The starting design was a 68-residue minibinder modelled against a four-helix bundle protein, with two of its helices and the loop between them lying on a mostly helical face of the target.

Target sequence: MEHPSADLKERTKKFALRIIRVVRSLPPGLEGRMIGKQLLRSGTSVAANYRAVCRARSRPEFLAKLAIVIEKADETAFWLELLTDAGLIAEAKLKDLQSEANQLVAIFNASRTTAKKGVHSTINNQKSTIPDKKAS

Starting binder: QSVLDRLTYESMTVREFVEAAIELYKMQRRRGFAPSKKEFKKMARKHAKALYGEDAEFDMDDFDVDSD

The two are predicted to dock like this:
């Protein structure tokens, strides 16, 4: 195990499995099936597209896949909220999963927004070697 | 009460959040796609504050951002 508590491949897989369990527990009926289909697709897409992030061959591809992961995690959070607001499943059962979706969005955003500029030609050769003496 | 205890258990620590964000940053860096370290740390701090509150106790220097 290379990274004990922050292994994002495993973390996104566990997230997808929890989404599948939620979908299986939805009550029968039209709204359960319709919301369940959306939730299943968005939640499992987080895991699948994170693997695509890991395999990206260029910065534009990396950023494009990362944006998809963020979008799907945010969409998943919405479907979970809709399920509880509609009374299809108890809020207490989904609160931890909702929190995880929001954390995944935050994790992925921490790396995304700073890469929009200078994409292909000006790759900084000098890594961010910032002296520790720099004050404010 | 017991609901609050469960929320505390499932409220991931700031450390786990930061380690996951660093994993992604290192992946970008290994491929030459990374933002600057300064920008990454700024964004990581911003999102940790949004999740855990302004008093989220962490110092990016406690984490190995530079290796591997």
């Amino acid at each position: 195990m290379e990274h004990p508590s922050a292994d994002l491949k495993e973390r996104t897989k566990k997230f997808a499995l929890r989404i599948i369990r939620v979908v299986r527990s939805l009550p029968p009926g039209l709204e359960g099936r319709m919301i369940g289909k959306q939730l299943l697709r968005s939640g499992t897409s987080v895991a699948a597209n994170y693997r695509a992030v890991c395999r990206a061959r260029s910065r534009p591809e990396f950023l494009a896949k990362l944006a998809i992961v963020i979008e799907k995690a945010d969409e998943t959070a919405f479907w979970l909220e809709l399920l509880t607001d509609a009374g299809l499943i108890a809020e207490a059962k989904l609160k931890d999963l909702q929190s995880e979706a929001n954390q995944l969005v935050a994790i992925f955003n921490a790396s995304r927004t700073t890469a929009k500029k200078g994409v292909h030609s000006t790759i900084n050769n000098q890594k961010s070697t910032i002296p520790d003496k720099k004050a404010s | 009460q017991s609901v609050l205890d469960r929320l505390t258990y499932e409220s991931m620590t700031v450390r786990e959040f930061v380690e996951a964000a660093i994993e992604l940053y290192k992946m970008q860096r290994r491929r030459g796609f990374a933002p600057s370290k300064k920008e990454f740390k700024k964004m990581a701090r911003k999102h940790a504050k949004a999740l855990y509150g302004e008093d989220a106790e962490f110092d990016m220097d406690d984490f190995d951002v530079d290796s591997d």

The binder's first helix set F17, A20 and L24 against a hydrophobic patch around target L8, I107 and F108. Binder Q28 and the loop residue F33 met target F62, while the second helix laid M43, H47 and L51 along the target from Q103 to T113. All structures and all effects on binding were computed, not measured. Each variant was compared with its parent, the best design up to that point.

Y52N, in the binder's second helix, gave a poorer predicted binder. The tyrosine had only grazed target Q103, and the variant could not be placed reliably, so the contacts do not explain the loss. The ring may have supported the binder's own fold.

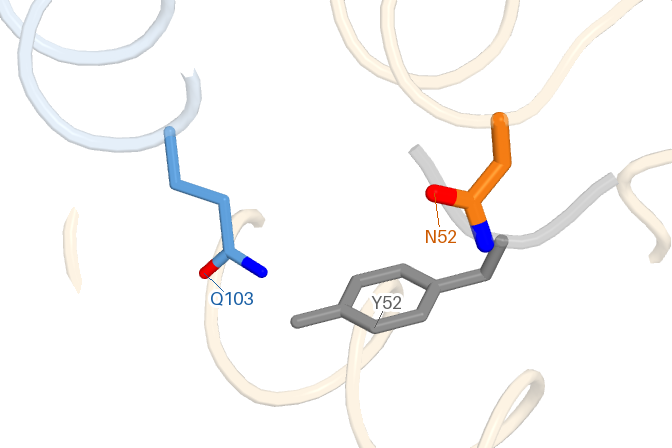
Y52N beside target Q103, with the old side chain in gray, the new one in orange and the target in blue. Only one of the repeated predictions is pictured each time, with dashes for its possible hydrogen bonds; the text follows the consensus of the predictions, so the two can differ.

Q28Y also lowered predicted binding. The glutamine, on the first helix, had rested against target F62, and with tyrosine no dependable complex emerged. Aromatic rings can pair well, but a large, rigid one may not have fitted here.

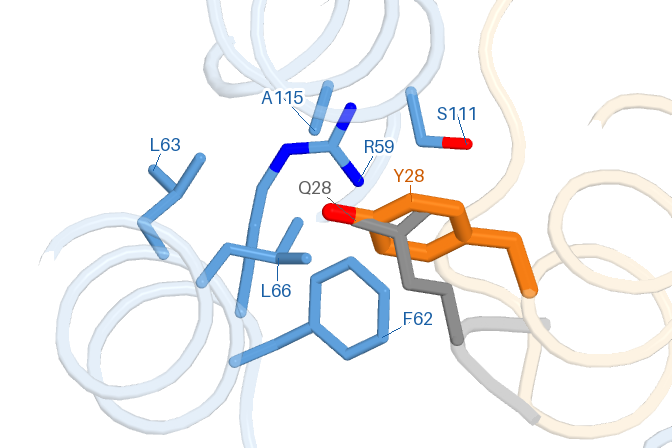
Q28Y among target residues including F62, L63, S111 and A115.

With F33I, the design was a poorer predicted binder than its parent. From the binder's loop, phenylalanine had covered target S58, R59 and F62. The variant's placement was uncertain, but a shorter, branched side chain plausibly could not cover the same surface.

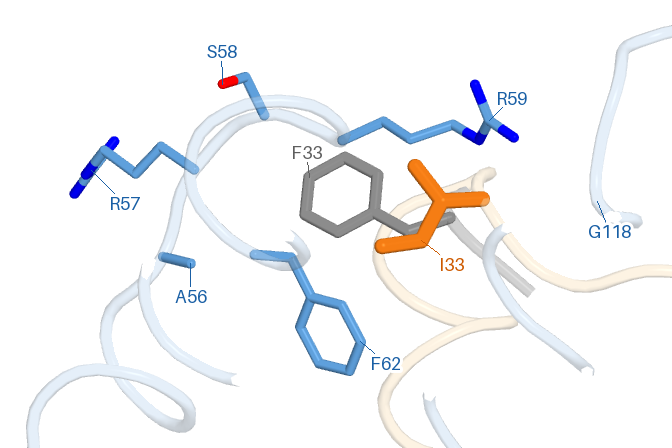
F33I with target A56 through R59 and F62.

G32W left predicted binding about where it was. This loop glycine had no consistent partner, whereas tryptophan reached target A56 and F62. The binder shifted, its Y52 settling on target Q103 while its F33 left target S58. Gains and losses may have cancelled, and the glycine was retained.

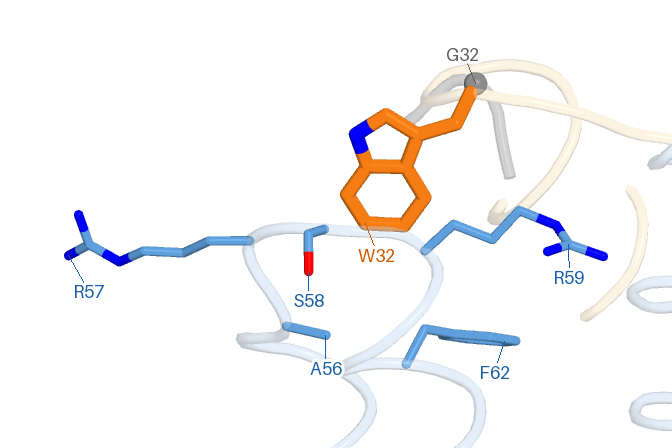
G32W beside the target's A56 to S58 loop, R59 and F62.

At the same position, G32V made a poorer predicted binder. There was no steady glycine contact to lose and no trustworthy model of the variant to inspect. Since tryptophan was tolerated, size alone is an unlikely cause. Valine branches close to the backbone, which may have conflicted with the loop's shape.

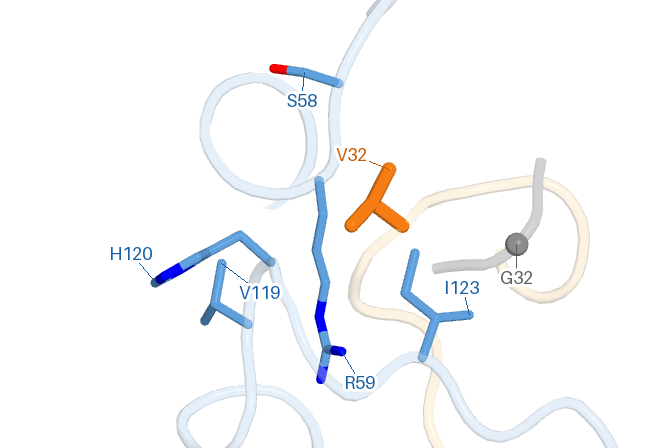
G32V laid onto the parent's pose, with target residues including S58, R59 and V119.

F33N weakened predicted binding. It removed the ring that had lain across target S58, R59 and F62, and left no convincing bound arrangement. With both a hydrophobic and a polar replacement falling short, the broad aromatic face seemed to be what mattered.

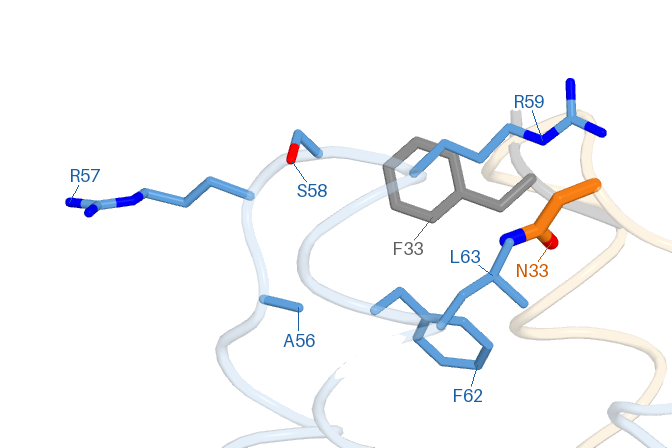
F33N near target S58, R59, F62 and their neighbours.

Q28K came out as a poorer predicted binder, so the starting design remained the parent. The model was too uncertain to show what replaced glutamine's contact with target F62. A positive charge may have been costly in a partly buried spot.

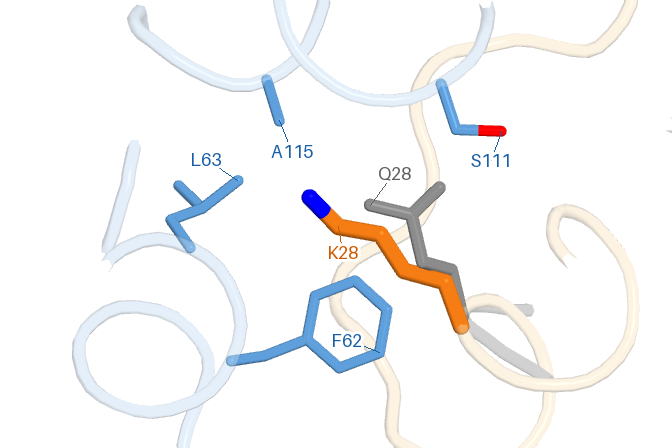
Q28K laid onto the parent's pose, with target F62, L63, S111 and A115.

A21Q produced a far better predicted binder and became the parent. Alanine, on the first helix, had scarcely reached target I107. Glutamine lay against target A110 and hydrogen-bonded to the backbone of I107 and S111 and to the S111 side chain. Its length and its amide, which can both donate and accept hydrogen bonds, probably let it use polar groups that alanine could not.

The binder also shifted. Its E23 gained target A6, its M43 gained target K117, and its H47 traded contact with target N109 for a hydrogen bond to the A110 backbone. Binder F17 left target A106, and binder R31 lost its bond to the target's C54 backbone.

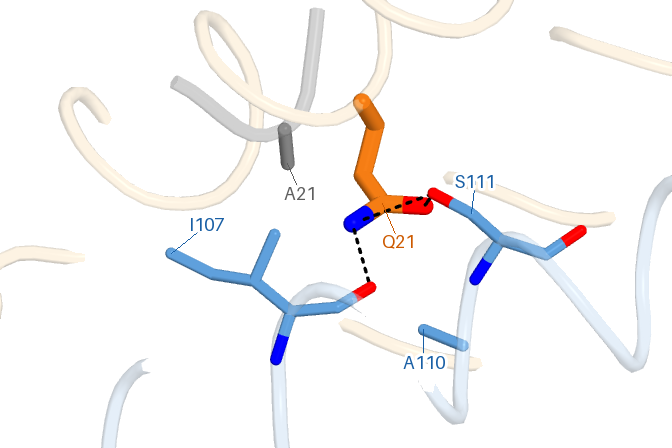
A21Q facing target I107, A110 and S111.

On that new parent, E23D was a far poorer predicted binder. The first-helix glutamate had touched target S5, A6 and L8 and hydrogen-bonded to the backbone of D7 and L8, despite the like charge on D7. Aspartate only brushed target A6, L8 and Y50, and as the binder moved, its A20 lost target L8. The charge was unchanged, so the likely cause was reach, aspartate being one methylene shorter.

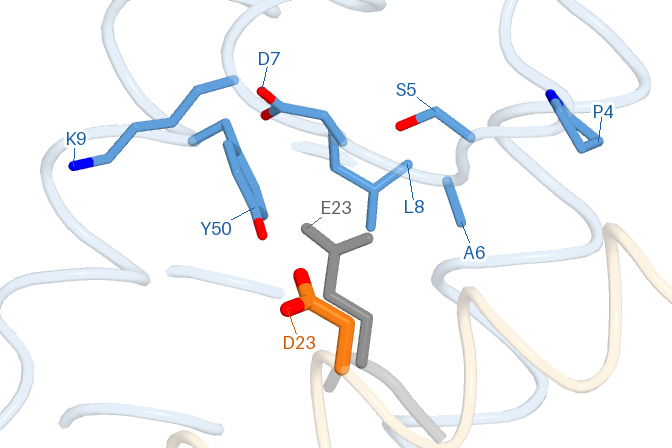
E23D with target P4 through K9 and Y50.

Predicted binding fell sharply with F17I. The phenylalanine on the first helix had spanned target I107 and A110, about a helical turn apart, while isoleucine kept only I107. Hydrophobicity apparently did not suffice without the ring's span.

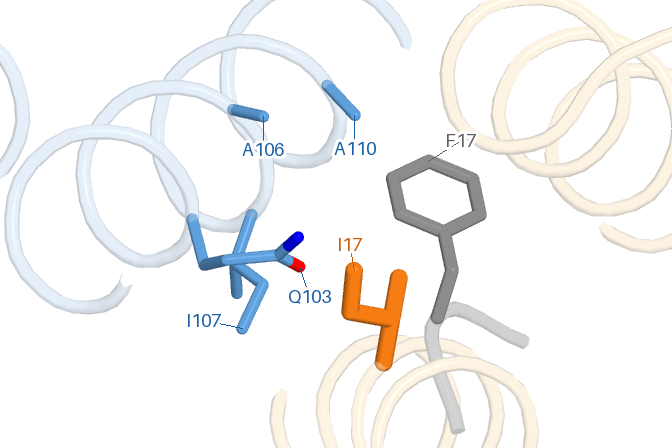
F17I opposite target Q103, A106, I107 and A110.

H47N likewise gave a much poorer predicted binder. From the second helix, histidine had rested on target A110 and T113, with hydrogen bonds to the A110 backbone and to T114. No reliable complex was obtained with asparagine, which can also hydrogen-bond but may have offered too little packing surface.

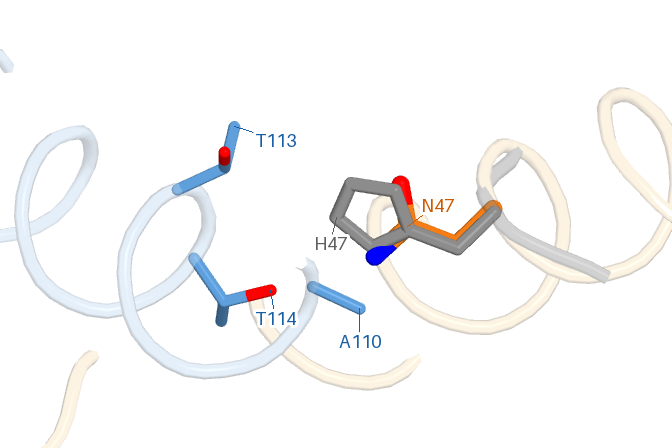
H47N laid onto the parent's pose, beside target A110, T113 and T114.

Q28M made a better predicted binder and was carried forward with A21Q. Methionine kept glutamine's contact with target F62 and added A115. In the adjusted pose, binder R31 regained its bond to the target's C54 backbone, while binder Q21 lost its bond to the side chain of target S111. Taken with the tyrosine and lysine results, this suggested a site suited to a flexible, uncharged, hydrophobic side chain.

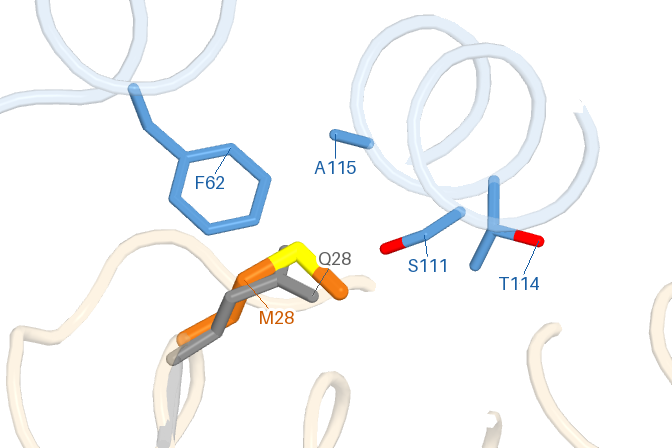
Q28M with target F62, S111, T114 and A115.

Added to A21Q+Q28M, F17V yielded a far poorer predicted binder. Like isoleucine, valine held target I107 but lost A110. The binder shifted, and although its M28 gained target T114, its Q21 and H47 lost their hydrogen bonds to the target backbone. The ring may therefore have helped seat the binder as well as covering surface.

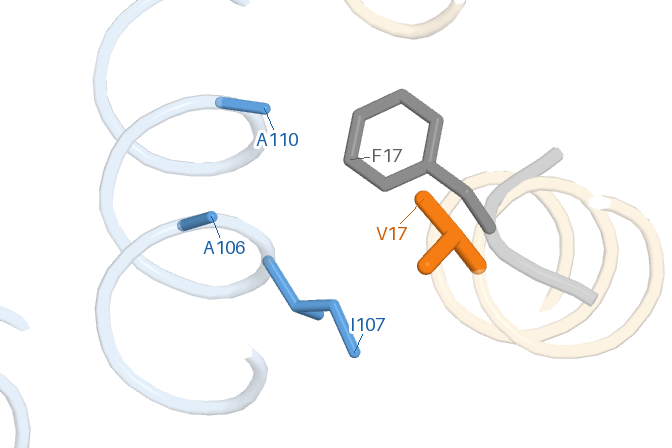
F17V against target A106, I107 and A110.

S11G improved predicted binding and joined the parent. Serine and glycine alike merely skimmed target Q103 from the loop before the first helix. The difference appeared next door, where binder E10 now lay against target S99 and N102 and hydrogen-bonded to N102. Glycine's backbone freedom probably allowed its neighbour to settle there.

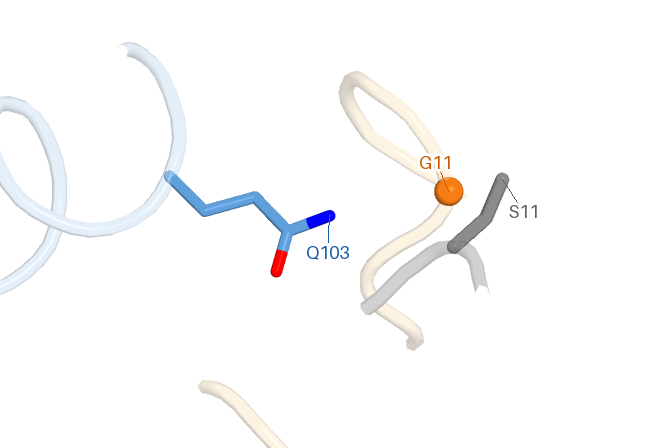
S11G next to target Q103.

L24A was neither a better nor a poorer predicted binder to any clear degree, and leucine stayed. It had reached from the first helix to target L8, Y50, F108 and S111, whereas alanine hardly met S111. Binder A20 also lost target L8, and binder R31 its bond to target C54. However, binder Q21 regained contact with target A110 and its bond to the S111 side chain, which may have compensated.

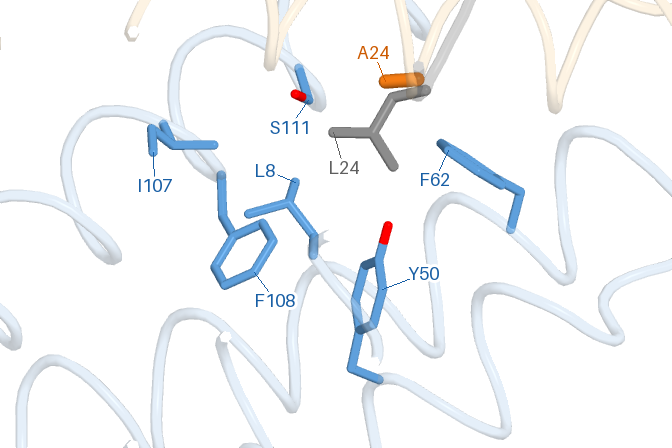
L24A with target residues including L8, Y50, F108 and S111.

H47I gave a comparable predicted binder and was not kept. Isoleucine preserved the packing on target A110 and T113 without histidine's hydrogen bonds. Elsewhere, binder Q21 gained target A110, and binder R31 came near the like charge of target R57. Set beside H47N, albeit on a different parent, this suggested that packing mattered more here than hydrogen bonding.

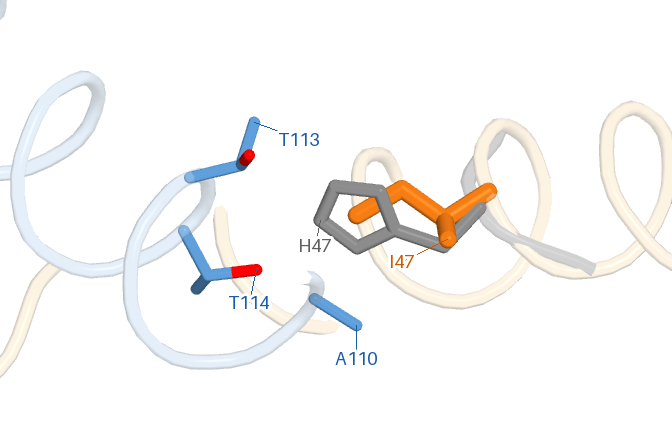
H47I alongside target A110, T113 and T114.

The best design overall was S11G+A21Q+Q28M, a far better predicted binder than the start, with a confidently modelled interface.

Final binder: QSVLDRLTYEGMTVREFVEAQIELYKMMRRRGFAPSKKEFKKMARKHAKALYGEDAEFDMDDFDVDSD

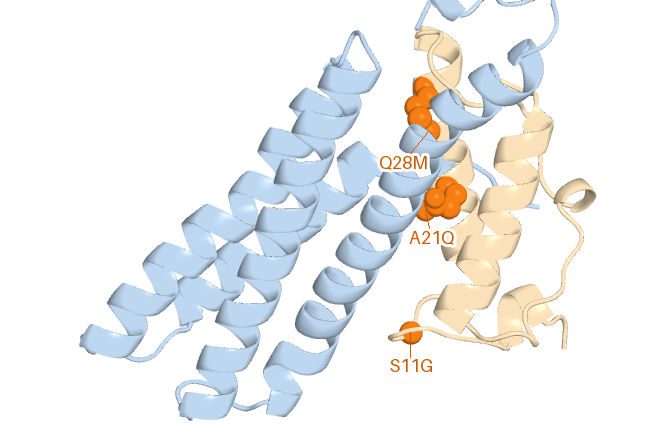
The final complex, with the target in pale blue, the binder in pale orange and the S11G, A21Q and Q28M changes as orange spheres.

Against this target, the predictions favored a first helix whose side chains had enough reach: phenylalanine at binder position 17 across target I107 and A110, glutamine at 21 for the target backbone at I107 and S111, glutamate at 23 for the target backbone at D7 and L8, and methionine at 28 against target F62 and A115. In the binder's loops, they favored phenylalanine at 33 over target R57 to R59 and F62, and glycine at 11 beside E10. Binder position 47 accepted histidine or isoleucine, both of which covered target A110 and T113.

The binder changes to avoid, by the same predictions, were shortening E23, replacing the rings of F17, F33 or Y52 with the smaller residues tried, and placing tyrosine or lysine at 28, valine at 32 or asparagine at 47. Contacts alone were an imperfect guide, since trimming the well-packed L24 or adding a tryptophan at 32 changed predicted binding little.